Design review: a minibinder against Chryseobacterium glutathione synthase

The target, glutathione synthase from Chryseobacterium (possibly a single domain of it): MLNRNFTKAEFILNNENQYQLEFSIKEIGQGSNLTVERKNENGEYETIQAMITRLNDQIFIKWSEPFDGRLIFEK

The starting binder, 76 residues long: SNVTIEEEERLVEEVFRIKREVKNASPFLIYSLYQSRRMLEEARAKGASAKRKEALFENMKRLRVVFGRKRELENQ

Here is the predicted structure of the unmutated complex.
């Protein structure tokens, strides 16, 4: 299992008023086994059920607001 | 804080410069950049609130971060 940290500054608001991250399949694989974790106020990671969508060679992580966190994945 | 027209134009110019160096930005990311520039221009032309203009400026800064990271990854 690999991880990739991200920050709230990496989220872009989309046409559905959701904030989204994007990753290529070259970076994180096909996305069949992704876990999204949000960093809480104590600096601890909590699993959240973010929406995961795919278009072409990109995988998108969508949430109602930007957050600091990490993606847990397999290539 | 108060963002000047000059600061805004400088930021937009910078992000488009970074975008030109990125080979593999998604269609969504490209569209978002053009839409963000258009919204900034419209907000200034229509005299939108300072809060609205600041939010749009912050959105362009987010685009700078994302395009910058893509450029960085491509250069590895």
């Amino acid at each position: 299992m690999l991880n990739r940290n991200f920050t709230k500054a990496e989220f872009i608001l989309n046409n559905e008023n959701q904030y989204q991250l994007e990753f290529s399949i070259k970076e994180i694989g096909q996305g069949s086994n992704l876990t999204v974790e949000r960093k809480n106020e104590n600096g601890e990671y909590e699993t959240i059920q973010a929406m995961i969508t795919r278009l072409n060679d990109q995988i998108f992580i969508k949430w109602s607001e930007p957050f600091d966190g990490r993606l847990i994945f397999e290539k | 804080s108060n963002v000047t027209i000059e600061e805004e134009e400088r930021l937009v110019e910078e992000v488009f410069r970074i975008k030109r160096e990125v080979k593999n930005a998604s269609p969504f990311l490209i569209y978002s950049l053009y839409q963000s520039r258009r919204m900034l221009e419209e907000a200034r032309a229509k005299g939108a609130s300072a809060k609205r203009k600041e939010a749009l400026f912050e959105n362009m800064k987010r685009l700078r971060v994302v395009f910058g990271r893509k450029r960085e990854l491509e250069n590895q």

The site spans several target strands and neighbouring helices, with hydrophobic Ile12 lying among polar and acidic side chains. Binder Phe28, on helix 2, and Leu63 and Val66, on helix 3, all rest against Ile12, while binder Val65 meets target Ala9. Target Glu22 takes a hydrogen bond from the binder's loop residue Ser26, a salt bridge from its Lys70 and a packing contact from its Leu29. Also on helix 3, binder Arg62 reaches the backbone of target Lys8, and binder Arg69 pairs with target Glu10.

None of these binders has been made or assayed, so all structures and outcomes are computed predictions. Each round makes substitutions in the baseline, the best binder so far.

Round 1. Lys19→Met with Tyr31→Phe scores below the starting design, which remains the baseline. Position 19, on helix 1, has no stable target contact with either side chain, and either ring at position 31, on helix 2, only grazes target Asn15. The contacts do not explain the decline.

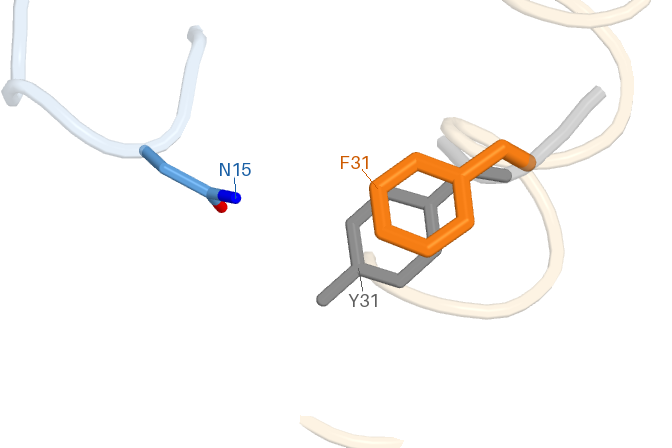
Binder Tyr31→Phe beside target Asn15, with the old side chain in gray, the new one in orange and the target in blue. In every panel, a dashed line is a polar contact in that particular model; a bond that most other predictions lack is treated as absent in the text.

Round 2. Arg62→Ala makes the binder far less likely to bind, by the model, and is dropped. Arginine hydrogen-bonds to the backbone of target Lys8 and lies against target Pro66, whereas the alanine variant cannot be placed reliably. A methyl group has neither the reach nor the hydrogen-bond donors, which probably accounts for the loss.

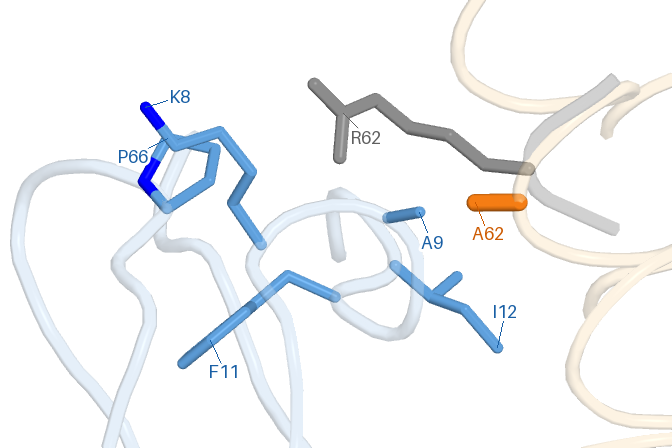
Binder Arg62→Ala with target Lys8, Ala9, Phe11, Ile12 and Pro66.

Round 3. Ser26→Ala and Val66→Phe together score far below the baseline, and neither is kept. The binding position becomes uncertain. Alanine lacks the hydroxyl that bonds to target Glu22, and phenylalanine may be too large for valine's place against target Glu10 and Ile12. Either change could be responsible.

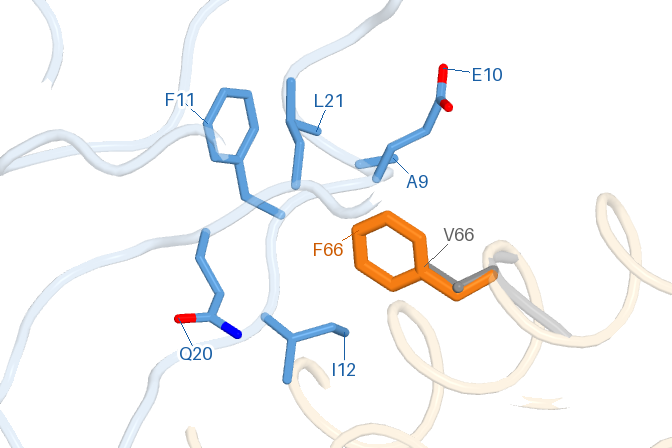
Binder Val66→Phe, laid onto the earlier design's pose, among target residues including Glu10, Ile12 and Gln20.

Round 4. With Val66→Tyr alone, the design scores far below the baseline and is set aside. Valine's fit against target Glu10 and Ile12 gives way to a complex the model cannot resolve. A large ring probably crowds this spot, which could also contribute to the result of round 3.

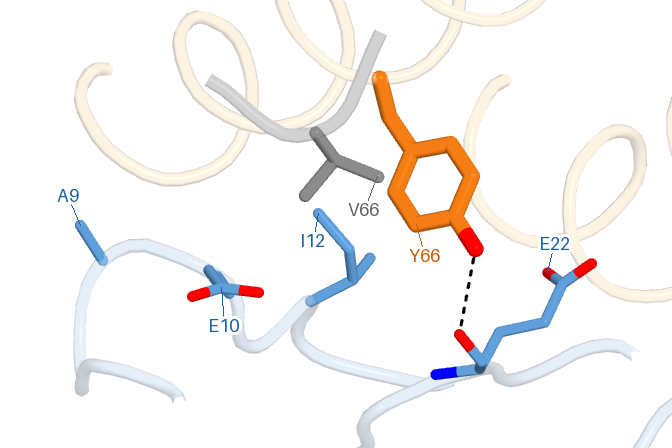
Binder Val66→Tyr with target Ala9, Glu10, Ile12 and Glu22.

Round 5. Phe28→Arg plus Tyr31→His is far less likely to bind, by the model, so the baseline stands. Phe28 covers target Ile12, Asn14 and Gln20, while Tyr31 only brushes target Asn15, and the variant has no dependable placement. Putting a charge where a ring meets hydrophobic Ile12 is the likelier cause, although the two substitutions are not separated.

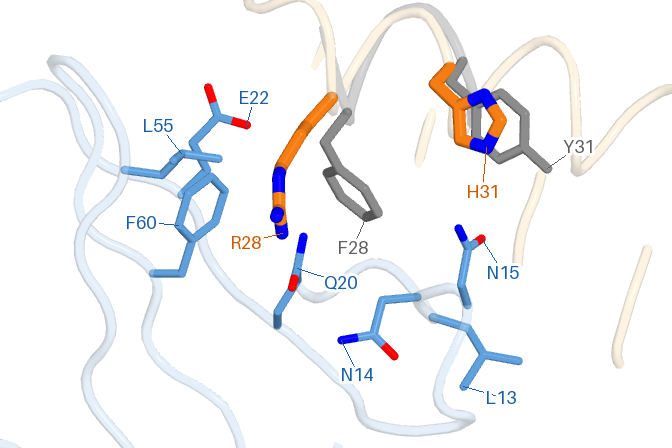
Binder Phe28→Arg and Tyr31→His near target residues including Asn14, Asn15 and Gln20.

Round 6. Tyr31→Val with Arg62→Thr scores far below the baseline and is discarded. No convincing complex emerges. Threonine can donate a hydrogen bond but is probably too short to reach the backbone of target Lys8. That reading agrees with round 2, though the change at position 31 may contribute.

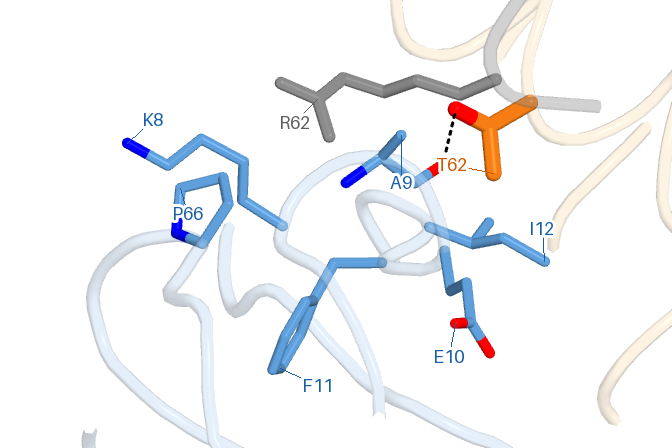
Binder Arg62→Thr with target Lys8 through Ile12 and Pro66.

Round 7. Ser26→Val leaves the binder far less likely to bind, by the model, and serine stays. Valine still touches target Gln58 and now sits against target Glu22, but the hydrogen bond to that glutamate is gone. Covering a carboxylate with a nonpolar group while removing its partner is a plausible source of the penalty.

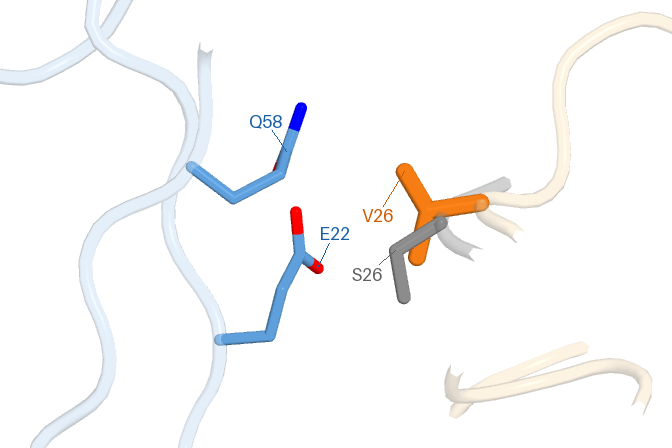
Binder Ser26→Val beside target Glu22 and Gln58.

Round 8. Asn24→Glu with Tyr31→Phe scores above the baseline, and both substitutions are carried forward. Loop residue Asn24 has no lasting target contact, whereas Glu24 forms a salt bridge with target Lys26, despite lying near the like-charged target Asp57. Position 31 still only skims target Asn15, and binder Leu73 gains a contact with target Glu27. The salt bridge is a plausible explanation, but neither substitution is tested alone.

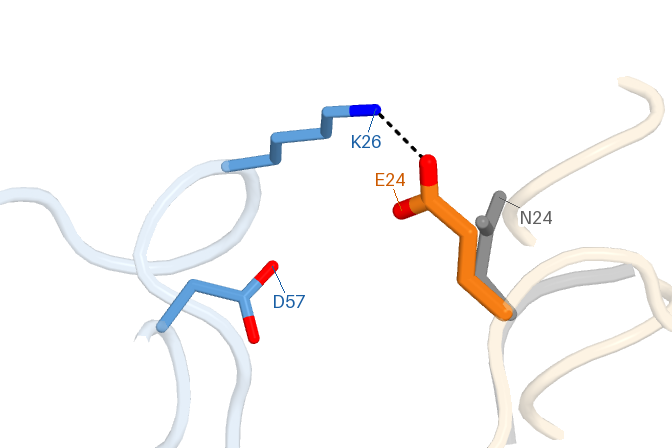
Binder Asn24→Glu with target Lys26 and Asp57.

Round 9. Phe31→Gln and Arg62→Leu give a design that scores far below the new baseline and is dropped. In that baseline, Arg62 bonds to the backbone of target Lys8 and Phe11 and rests on target Ala9 and Pro66. The variant's placement is unreliable. Leucine offers hydrophobic bulk but no side-chain donors, so lost backbone bonds are a likely cause, with Gln31's share unknown.

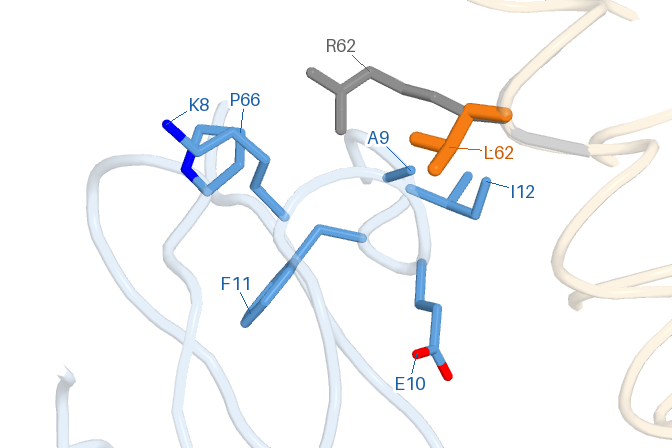
Binder Arg62→Leu, laid onto the earlier design's pose, with target Lys8 through Ile12 and Pro66.

Round 10. Glu24→Lys plus Gln35→Glu is less likely to bind, by the model, and is not retained. Position 24 trades its salt bridge with target Lys26 for one with target Asp57, while position 35, on helix 2, loses a faint contact with target Asn15. The new pairing may be worth less than the old, or the cost may come from Glu35.

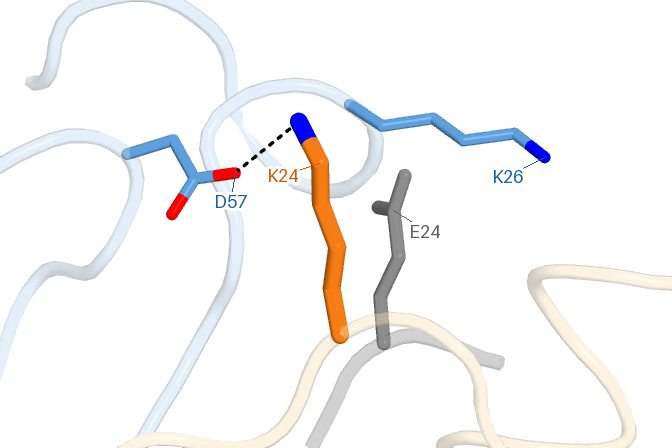
Binder Glu24→Lys with target Lys26 and Asp57.

Round 11. Combining Phe28→Leu with Arg62→Glu scores far below the baseline, which is unchanged. The model finds no trustworthy arrangement of the two proteins. Glutamate cannot replace arginine as a donor to the target backbone, and leucine offers less surface than phenylalanine to target Ile12, Asn14 and Gln20. Since losing Arg62 alone is very costly, this says little about leucine at position 28.

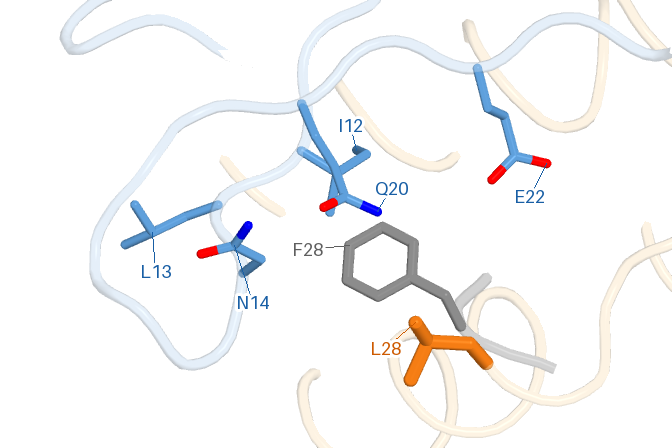
Binder Phe28→Leu, laid onto the earlier design's pose, near target residues including Ile12, Asn14 and Gln20.

Round 12. Glu24→Lys with Lys61→Leu is far less likely to bind, by the model, and is rejected. The acidic partner of target Lys26 is removed, and this time the binder's position is uncertain. Lys61, on helix 3, has no consistent target contact, so the contacts do not explain why the drop exceeds that of round 10.

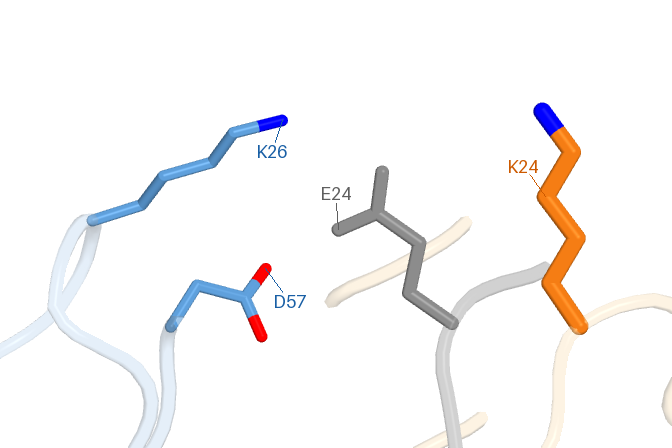
Binder Glu24→Lys shown alongside target Lys26 and Asp57.

Round 13. Leu63→Ile and Arg69→Gln together score about level with the baseline, which stays in place. Ile63 keeps the contact with target Ile12. Arg69 forms salt bridges with target Glu10 and Glu27 and bonds to the backbone of target Glu22, but lies near the positive target Arg4. Gln69 instead hydrogen-bonds to Glu10 and rests against it. Binder Phe28 and Arg62 gain packing with target Phe60 and Phe11 respectively, binder Asn59 bonds to the backbone of target Leu13, and binder Leu73 loses target Glu27. The gains and losses may roughly cancel.

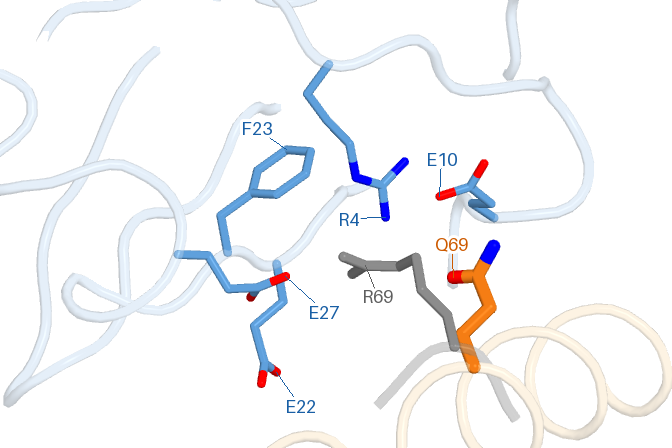
Binder Arg69→Gln with target Arg4, Glu10, Glu22, Phe23 and Glu27.

Round 14. Phe28→Asp with Arg69→Trp scores far below the baseline and is abandoned. No reliable complex is predicted. Aspartate brings a short, charged group to the position facing target Ile12, and bulky tryptophan cannot form arginine's salt bridges with target Glu10 and Glu27. Either or both could cause the fall.

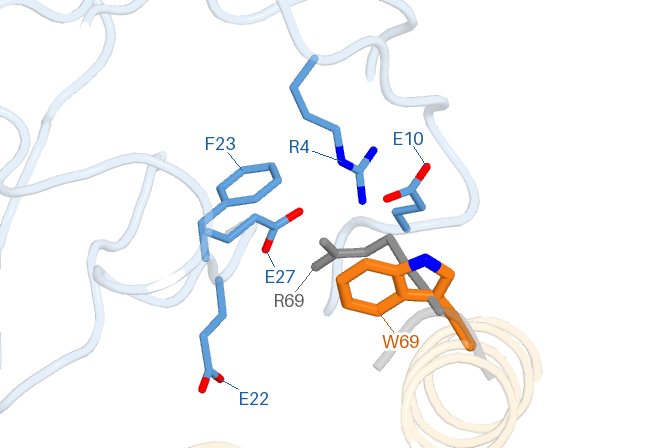
Binder Arg69→Trp with target Arg4, Glu10, Glu22, Phe23 and Glu27.

Round 15. Val12→Leu makes the binder more likely to bind, by the model, and joins Glu24 and Phe31 in the baseline. Neither side chain at this helix 1 position holds a contact with the target. Leucine's greater size and helix preference might steady the binder's own fold, but the interface offers no explanation.

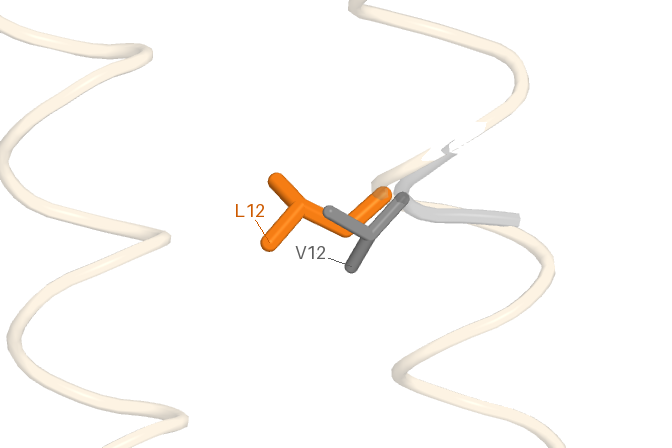
Binder Val12→Leu, with no target residue close enough to draw.

Round 16. Lys19→Met on its own scores below the baseline, so lysine is kept. Neither residue engages the target, and the decline comes despite a new hydrogen bond from binder Lys70 to target Gln58. The cause is not evident in the contacts, but the result suggests that Met19 also contributes to the loss in round 1.

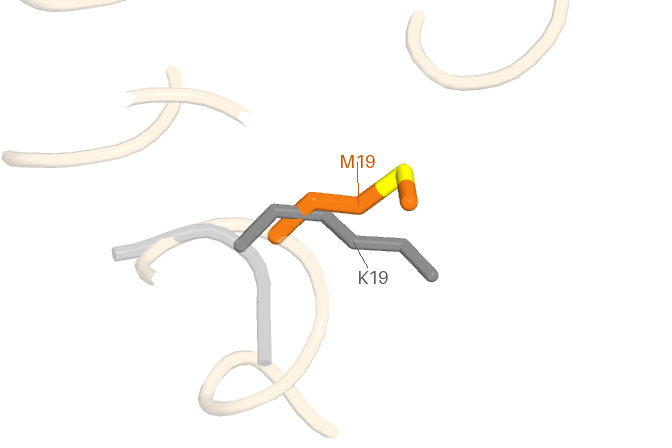
Binder Lys19→Met, with no target residue near enough to show.

Round 17. Tyr34→Glu with Leu73→Ala is less likely to bind, by the model, and is not adopted. Position 34, on helix 2, has no regular target contact before or after. Ala73 loses leucine's packing against target Glu27, while binder Lys70 gains a hydrogen bond to target Gln58. The lost packing may matter, although an effect of Glu34 within the binder cannot be excluded.

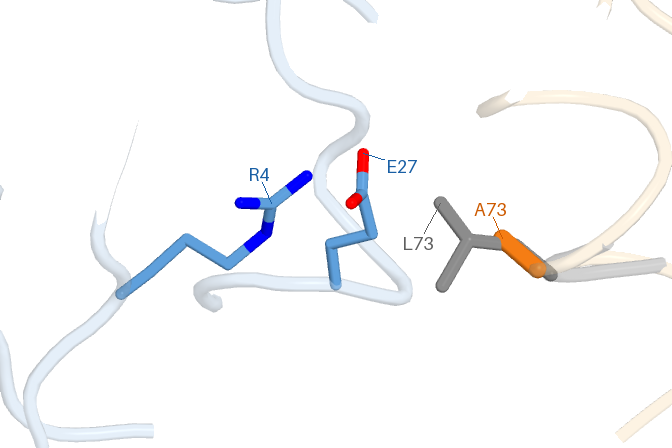
Binder Leu73→Ala with target Arg4 and Glu27.

The best design overall comes from round 15. It carries Val12→Leu, Asn24→Glu and Tyr31→Phe, and it is far more likely to bind than the starting design, by the model.

Its sequence: SNVTIEEEERLLEEVFRIKREVKEASPFLIFSLYQSRRMLEEARAKGASAKRKEALFENMKRLRVVFGRKRELENQ

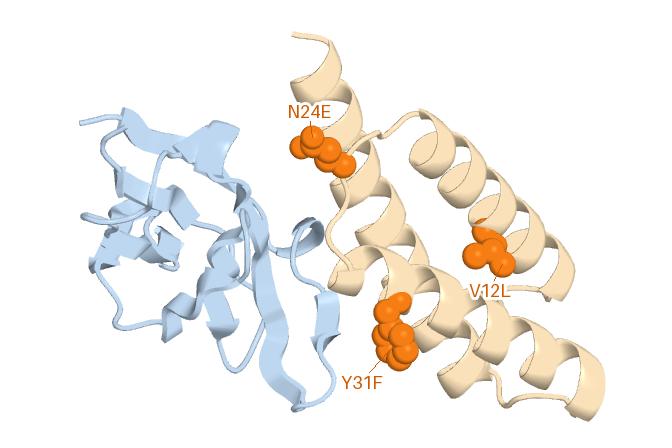
The whole final complex, with the target in pale blue, the binder in pale orange and the side chains that differ from the start as orange spheres.

The predictions favor a binder that covers target Ile12 with hydrophobic side chains and supplies partners for the polar groups around it. The clearest evidence, from single substitutions, supports three binder residues: Arg62 as a long donor to the target backbone, Ser26 as a small hydrogen-bonding partner for target Glu22, and compact Val66 against target Glu10 and Ile12. Binder Phe28 also appears worth keeping, although it is only ever replaced alongside another residue. Binder Leu29, Val65 and Lys70 contribute contacts but are never varied.

Around that core, paired substitutions give weaker support to binder Glu24 facing target Lys26 and binder Leu73 against target Glu27. Binder positions 63 and 69 accept isoleucine and glutamine together, and away from the interface the model prefers Leu12 to valine and Lys19 to methionine. The predictions argue against shortening Arg62, placing a large ring at position 66 or making position 26 nonpolar, and, less certainly, against a charge at position 28.